# Fitting a minibinder to a SpoIIAA-like protein

The surface covered by this binder is a largely hydrophobic patch on a SpoIIAA-like protein from Flavobacteriaceae. It spans two helices and their neighbouring loops, with a few polar and charged side chains around the rim. The binder is a helical miniprotein of 65 residues.

Target sequence: MLDISNSTMVIEPLKVLDTEIGEIKIYDNLIIMEGKEDSLFSFRTGIFILLNLISQVGIRPVVYISNRVNNYSVDPNDYKYLEMIPNLKGIAVVSYSDWAKNAAKLEKRFYKKPFETFGSLDEAKEWASSLLE

Starting binder: MSKEELKEKILDEEELEFIEKVLDKLAEQFKGEGRKKIRKRFDKFMKYLKEDNEELKKKLKKLKQ

Here is the predicted structure of the unmutated complex.
Amino acid sequence: MLDISNSTMVIEPLKVLDTEIGEIKIYDNLIIMEGKEDSLFSFRTGIFILLNLISQVGIRPVVYISNRVNNYSVDPNDYKYLEMIPNLKGIAVVSYSDWAKNAAKLEKRFYKKPFETFGSLDEAKEWASSLLE
Amino acid sequence: MSKEELKEKILDEEELEFIEKVLDKLAEQFKGEGRKKIRKRFDKFMKYLKEDNEELKKKLKKLKQ
């Protein structure tokens, strides 16, 4: 209880964006997204969200964490856009079932910069810290 | 994808120009040769975006047949 409760509930984001596809929490060097169950993540919707994130983050080095509490998928052909953002240092996908973890491992094949899958936010945050050192 | 869904996802010229301006503004925050490398990367970004946008326009055109 202590570790999960204190770690996740105490940390305050710099900004929270409520988008039509989900909630995005922006920290100094982390971006954490939780997509909505019914949302469609298309390249147009993703591009405008990306622009908003660029406006908030600027050139700060960041790691993006996709916290997949709800079932949704990302079109892996859109990863080519994310690869071109120089301060995006990595993508972490947090999945909560074996099926979802295996699906995320297949996504990894489409991303040429650091990309890893995890079973918890804490693991993803630790990995993110290692990339930002 | 329905006709209405495609129309909502196709970017117009004003939207494409806005995207390019945001990327240019980000590139300006880098210095020297790093800026040149990043601007070339963003030119490729815009190329891919326009190509994807044209594919959506072709799909919309086929639905009108």
């Amino acid at each position: 209880m202590l570790d999960i409760s204190n770690s996740t509930m105490v940390i305050e984001p710099l900004k929270v964006l409520d988008t039509e596809i989900g909630e995005i929490k922006i920290y100094d060097n982390l971006i954490i997204m939780e997509g909505k169950e019914d949302s469609l993540f298309s390249f147009r919707t993703g591009i405008f969200i990306l622009l908003n994130l660029i406006s908030q983050v600027g050139i700060r080095p960041v790691v993006y964490i996709s916290n997949r509490v709800n079932n949704y998928s990302v079109d892996p052909n859109d990863y080519k856009y994310l690869e071109m953002i120089p301060n995006l240092k990595g993508i972490a996908v947090v999945s909560y079932s074996d099926w979802a973890k295996n699906a995320a491992k297949l996504e990894k094949r489409f991303y040429k910069k650091p990309f890893e899958t995890f079973g918890s936010l804490d693991e993803a945050k630790e990995w993110a810290s290692s990339l930002l050192e | 994808m329905s006709k209405e869904e495609l129309k909502e996802k196709i970017l117009d010229e004003e939207e494409l120009e806005f995207i390019e301006k945001v990327l240019d503004k980000l590139a300006e925050q880098f210095k020297g040769e790093g800026r040149k490398k990043i601007r070339k990367r963003f030119d490729k970004f815009m190329k891919y975006l326009k190509e994807d946008n044209e594919e959506l326009k072709k799909k919309l055109k086929k639905l009108k047949q």

All structures and binding outcomes here came from computation, and none was measured. Each trial applied its edits to the running best and was compared with it.

## The binder's second helix

In terms of predicted binding, E15K/I19L/L26P/L56Y was a step backward from the running best, then the starting design. Binder E15 had formed a salt bridge with target R44, while I19 touched target I47 and L51, L26 covered target I54, G58 and I59, and L56 met target F43. The variant had no reliable placement on the target. Reversing a paired charge and putting proline in a helix are both plausible causes, but neither was isolated.

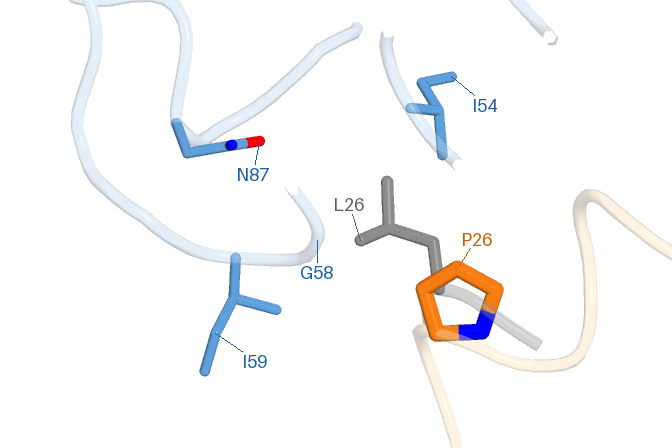
L26P near target I54, G58 and I59, with the variant laid onto the earlier pose, the old side chain gray, the new one orange and target residues blue. Each close-up shows one of several predicted models, with close polar atoms joined by dashes; the text counts only contacts that most of the models share.

## The third helix and the loop before it

The next trial examined F45H, and predicted binding was diminished by it. Binder F45 had sat among target I47, L50, Y81 and M84. Histidine gave no trustworthy pose, perhaps because a smaller, polar ring suits those greasy neighbours poorly.

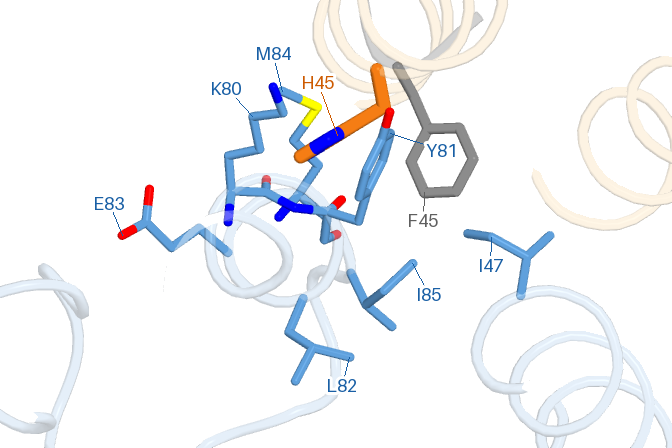
F45H, overlaid on the earlier pose, with target I47, Y81 and M84.

With F30L, the modelled complex seemed more loosely bound. From its loop, binder F30 had touched both I59 and P86 of the target. Leucine's contacts could not be established, but it may lack the breadth to span the two.

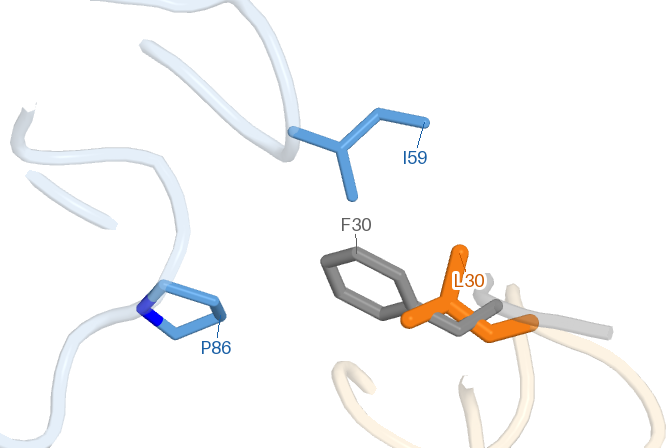
F30L, superimposed on the earlier pose, beside target I59 and P86.

F45W was predicted to be strongly detrimental to binding. Tryptophan kept the aromatic character of binder position 45, yet the model could not place the variant with confidence. The space between target L50, Y81 and M84 may be too tight for a double ring.

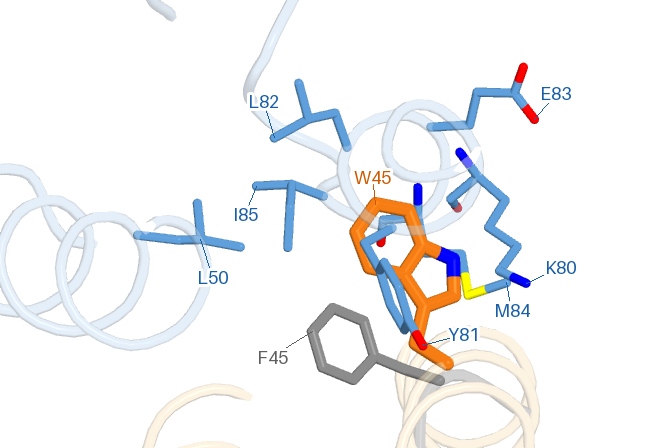
F45W, laid onto the earlier pose, among target L50, Y81 and M84.

As for computed binding, L49I was a step down from the running best. Binder L49 had rested against target F43, I47 and Y81, with a hydrogen bond from its backbone to Y81. No dependable pose emerged. Isoleucine is the same size but branches next to the backbone, which may disturb the helix or its fit.

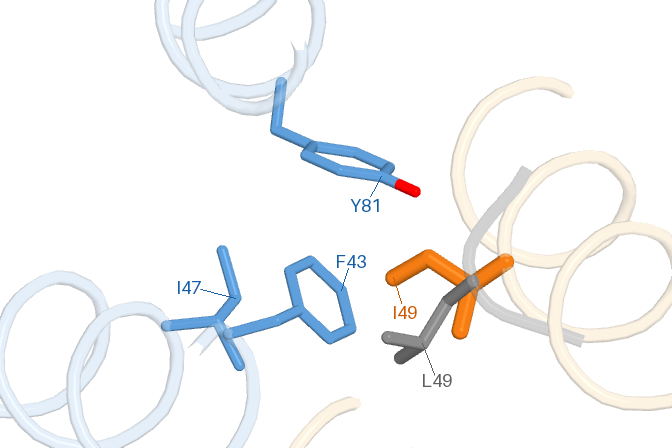
L49I with target F43, I47 and Y81.

F30V was examined next, and it weakened predicted binding. The pose was again uncertain. Valine is shorter still than leucine, consistent with the idea that reaching target I59 and P86 takes a large side chain.

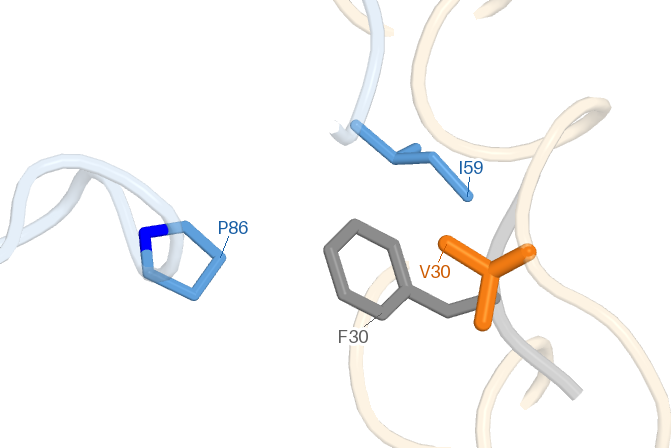
F30V next to target I59 and P86.

With F42Y, the predicted complex appeared less tightly bound. Binder F42 had leaned on target P86, and the variant found no convincing arrangement. The added hydroxyl may have been awkward in these nonpolar surroundings.

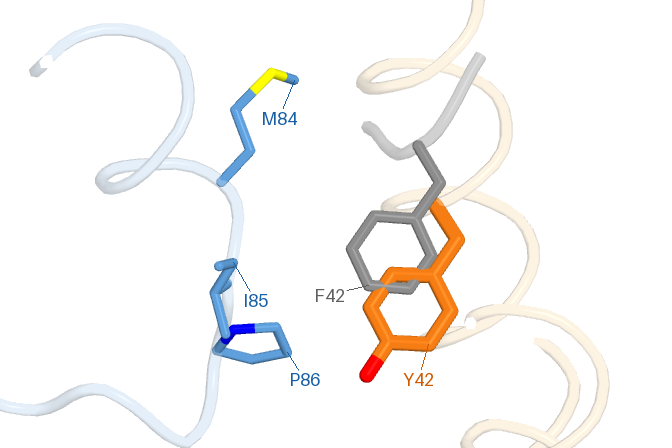
F42Y near target M84, I85 and P86.

R41S was expected to be beneficial for binding, and it became the running best. Binder R41 had lain against target M84, which serine only grazed, and the backbone of binder I10 lost its hydrogen bond to target R44. These losses do not explain the gain. Possibly a long, charged side chain was a poor partner for methionine.

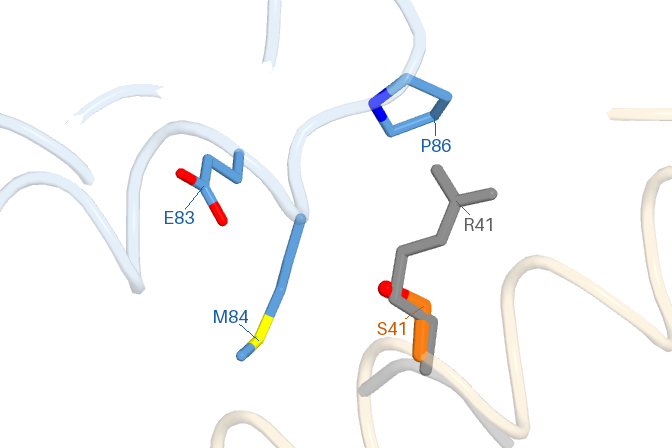
R41S with target E83, M84 and P86.

In terms of predicted binding, L49I on this new background was a large step backward. Leucine's contacts with target F43, I47 and Y81 again gave way to an unresolved pose, strengthening the inference that shape matters here as well as hydrophobicity.

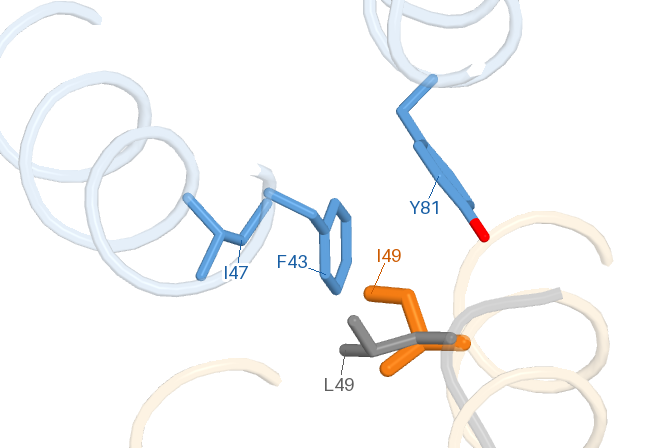
L49I beside target F43, I47 and Y81.

## The binder's first helix

This trial examined K9Q, which greatly enhanced predicted binding and was carried forward. In the running best, binder K9 had simply rested on target S42. Glutamine formed hydrogen bonds to S42 and to the backbone of target F43 and R44, while binder S41 settled against target M84. A neutral amide can both donate and accept hydrogen bonds, which probably suits this start of a target helix better than a positive charge close to R44.

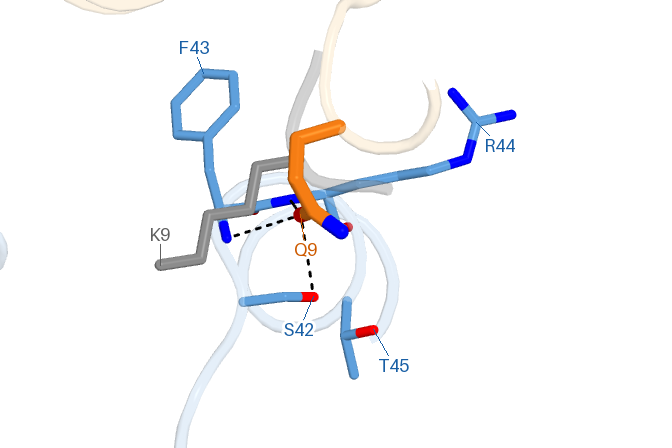
K9Q with target S42, F43, R44 and T45.

## The central patch and its borders

With F45M, the modelled complex seemed far more loosely bound. Binder F45 had contacted target L50, Y81 and M84. Methionine kept the last two but lost L50, and binder S41 slipped away from M84. In this setting, a flexible chain apparently filled the site less well than a flat ring.

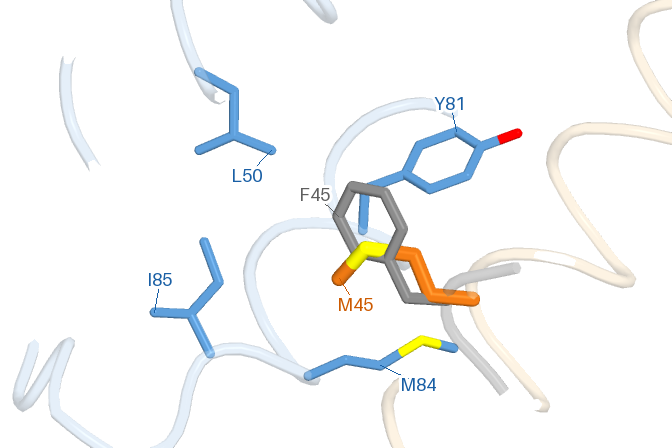
F45M among target L50, Y81, M84 and I85.

F45Y was predicted to be highly unfavorable relative to the running best. A single added hydroxyl left the binder without a credible pose. The hydrophobic site formed by target L50, Y81 and M84 may offer that group neither room nor a partner.

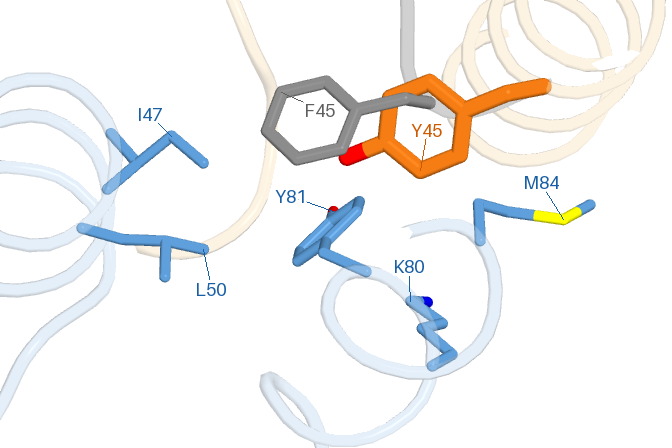
F45Y with target I47, L50, K80, Y81 and M84.

In terms of computed binding, L26E/I38T/S41Y/Y48I was an improvement, and all four edits entered the running best. Binder E26 kept target I54 and exchanged G58 and I59 for S55. T38 stayed on target P86, and Y41 spanned target M84 and P86. I48 retained target K80 and Y81, though the backbone hydrogen bonds from binder positions 48 and 49 to Y81 disappeared.

Elsewhere, binder L23 gained contact with target L51 and I54, while F30 left target P86. Tyrosine's wider coverage and the recruitment of L23 could both have helped, but no single edit can take the credit.

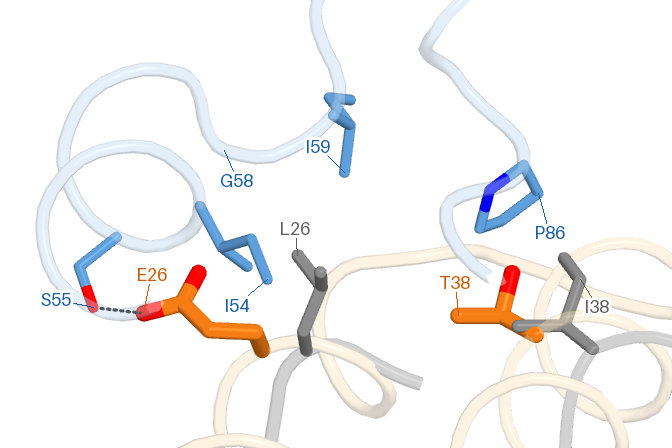
L26E and I38T with target I54, S55, G58, I59 and P86.

Next came F42Y/F45M/I48E/L49I, which left predicted binding essentially unaffected and was not kept. Binder Y42 engaged target I54, which phenylalanine had only brushed. M45 held target L50, Y81 and M84 and added I54. E48 gained target M84, a salt bridge with K80 and a backbone hydrogen bond to Y81, while I49 lost target F43. Binder I19 picked up target I47, and L23 lost target I54.

Three of these edits had lowered predicted binding when made alone in earlier designs. The new salt bridge or the changed background may have compensated, so those earlier penalties appear to depend on context.

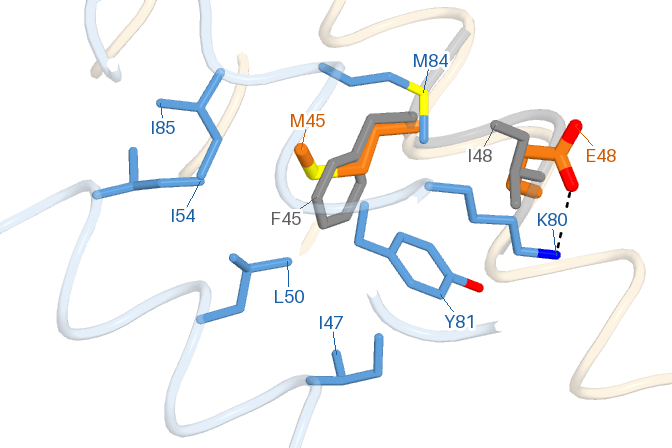
F45M and I48E with target I47, L50, I54, K80, Y81 and M84.

With E26R, the predicted complex seemed much more loosely bound. Binder E26 had touched target I54 and S55. Arginine kept both, hydrogen bonded to their backbone and reached target G58, although binder L23 lost target I54. The contacts do not readily explain so large a drop, and the extra hydrogen bonds were no guarantee of a better design.

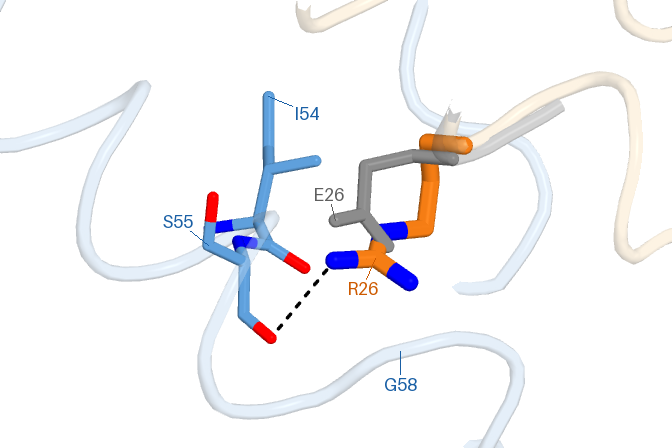
E26R beside target I54, S55 and G58.

## Around target F43 and Y81

N53W was expected to be detrimental to binding. Binder N53 had touched target F43, whereas tryptophan made no consistent contact with the target. Binder Q9 also lost its hydrogen bonds to target S42 and the R44 backbone, and binder L11 lost target F43. The bulky ring may have unsettled this whole corner.

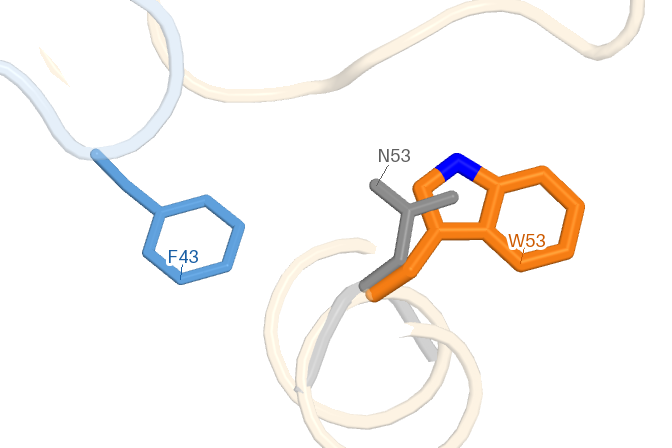
N53W near target F43.

For predicted binding, I48V was neither a gain nor a loss, and isoleucine stayed. Binder V48 kept target K80 and Y81 and added M84, while binder F30 lost target N87 and N53 lost target F43. The position seems to tolerate a slightly smaller hydrophobic side chain.

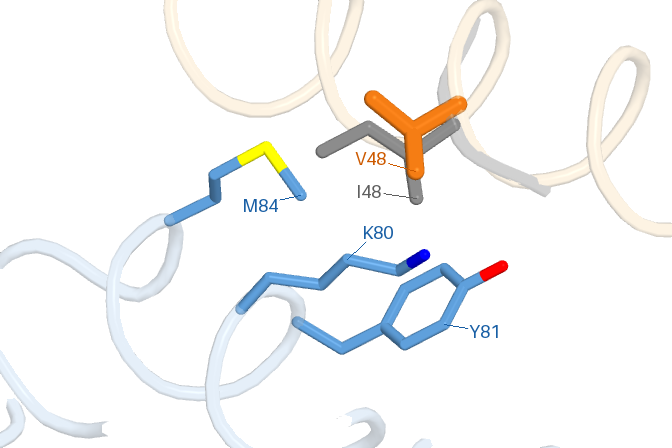
I48V with target K80, Y81 and M84.

## What this target wants from a binder

The best design overall carried K9Q/L26E/I38T/R41Y/Y48I relative to the start. It had a confidently modelled interface and was predicted to bind far better than the starting design.

Final binder: MSKEELKEQILDEEELEFIEKVLDKEAEQFKGEGRKKTRKYFDKFMKILKEDNEELKKKLKKLKQ

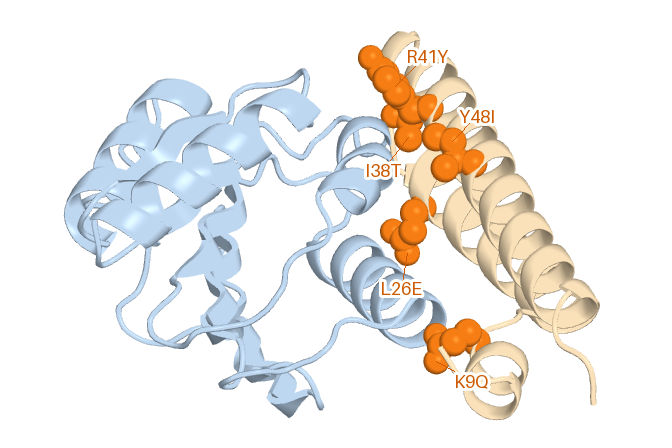
The whole final complex, with the target pale blue, the binder pale orange and the side chains that differ from the start as orange spheres.

The predictions favor a closely fitted hydrophobic centre, with binder F45 against target L50, Y81 and M84, and L49 against target F43, I47 and Y81. Binder L11, F18, I19, V22 and L23 together cover target F48, L51 and I54, though none was tested alone. Phenylalanine was preferred to smaller aliphatic side chains at binder position 30, by target I59.

At the rim, the clearest computed gain from a single edit came from glutamine at binder position 9, bonding to target S42 and the adjoining backbone. The best design also kept salt bridges from binder E15 to target R44 and from D52 to target K80. Binder E26, T38, Y41 and I48 were favored as a set, and valine served about as well at position 48.

The predictions argue against arginine at binder positions 26 and 41, tryptophan at 53, and polar or larger rings at 45. F42Y, F45M and L49I were each unfavorable alone and were tolerated only together with I48E in a later design.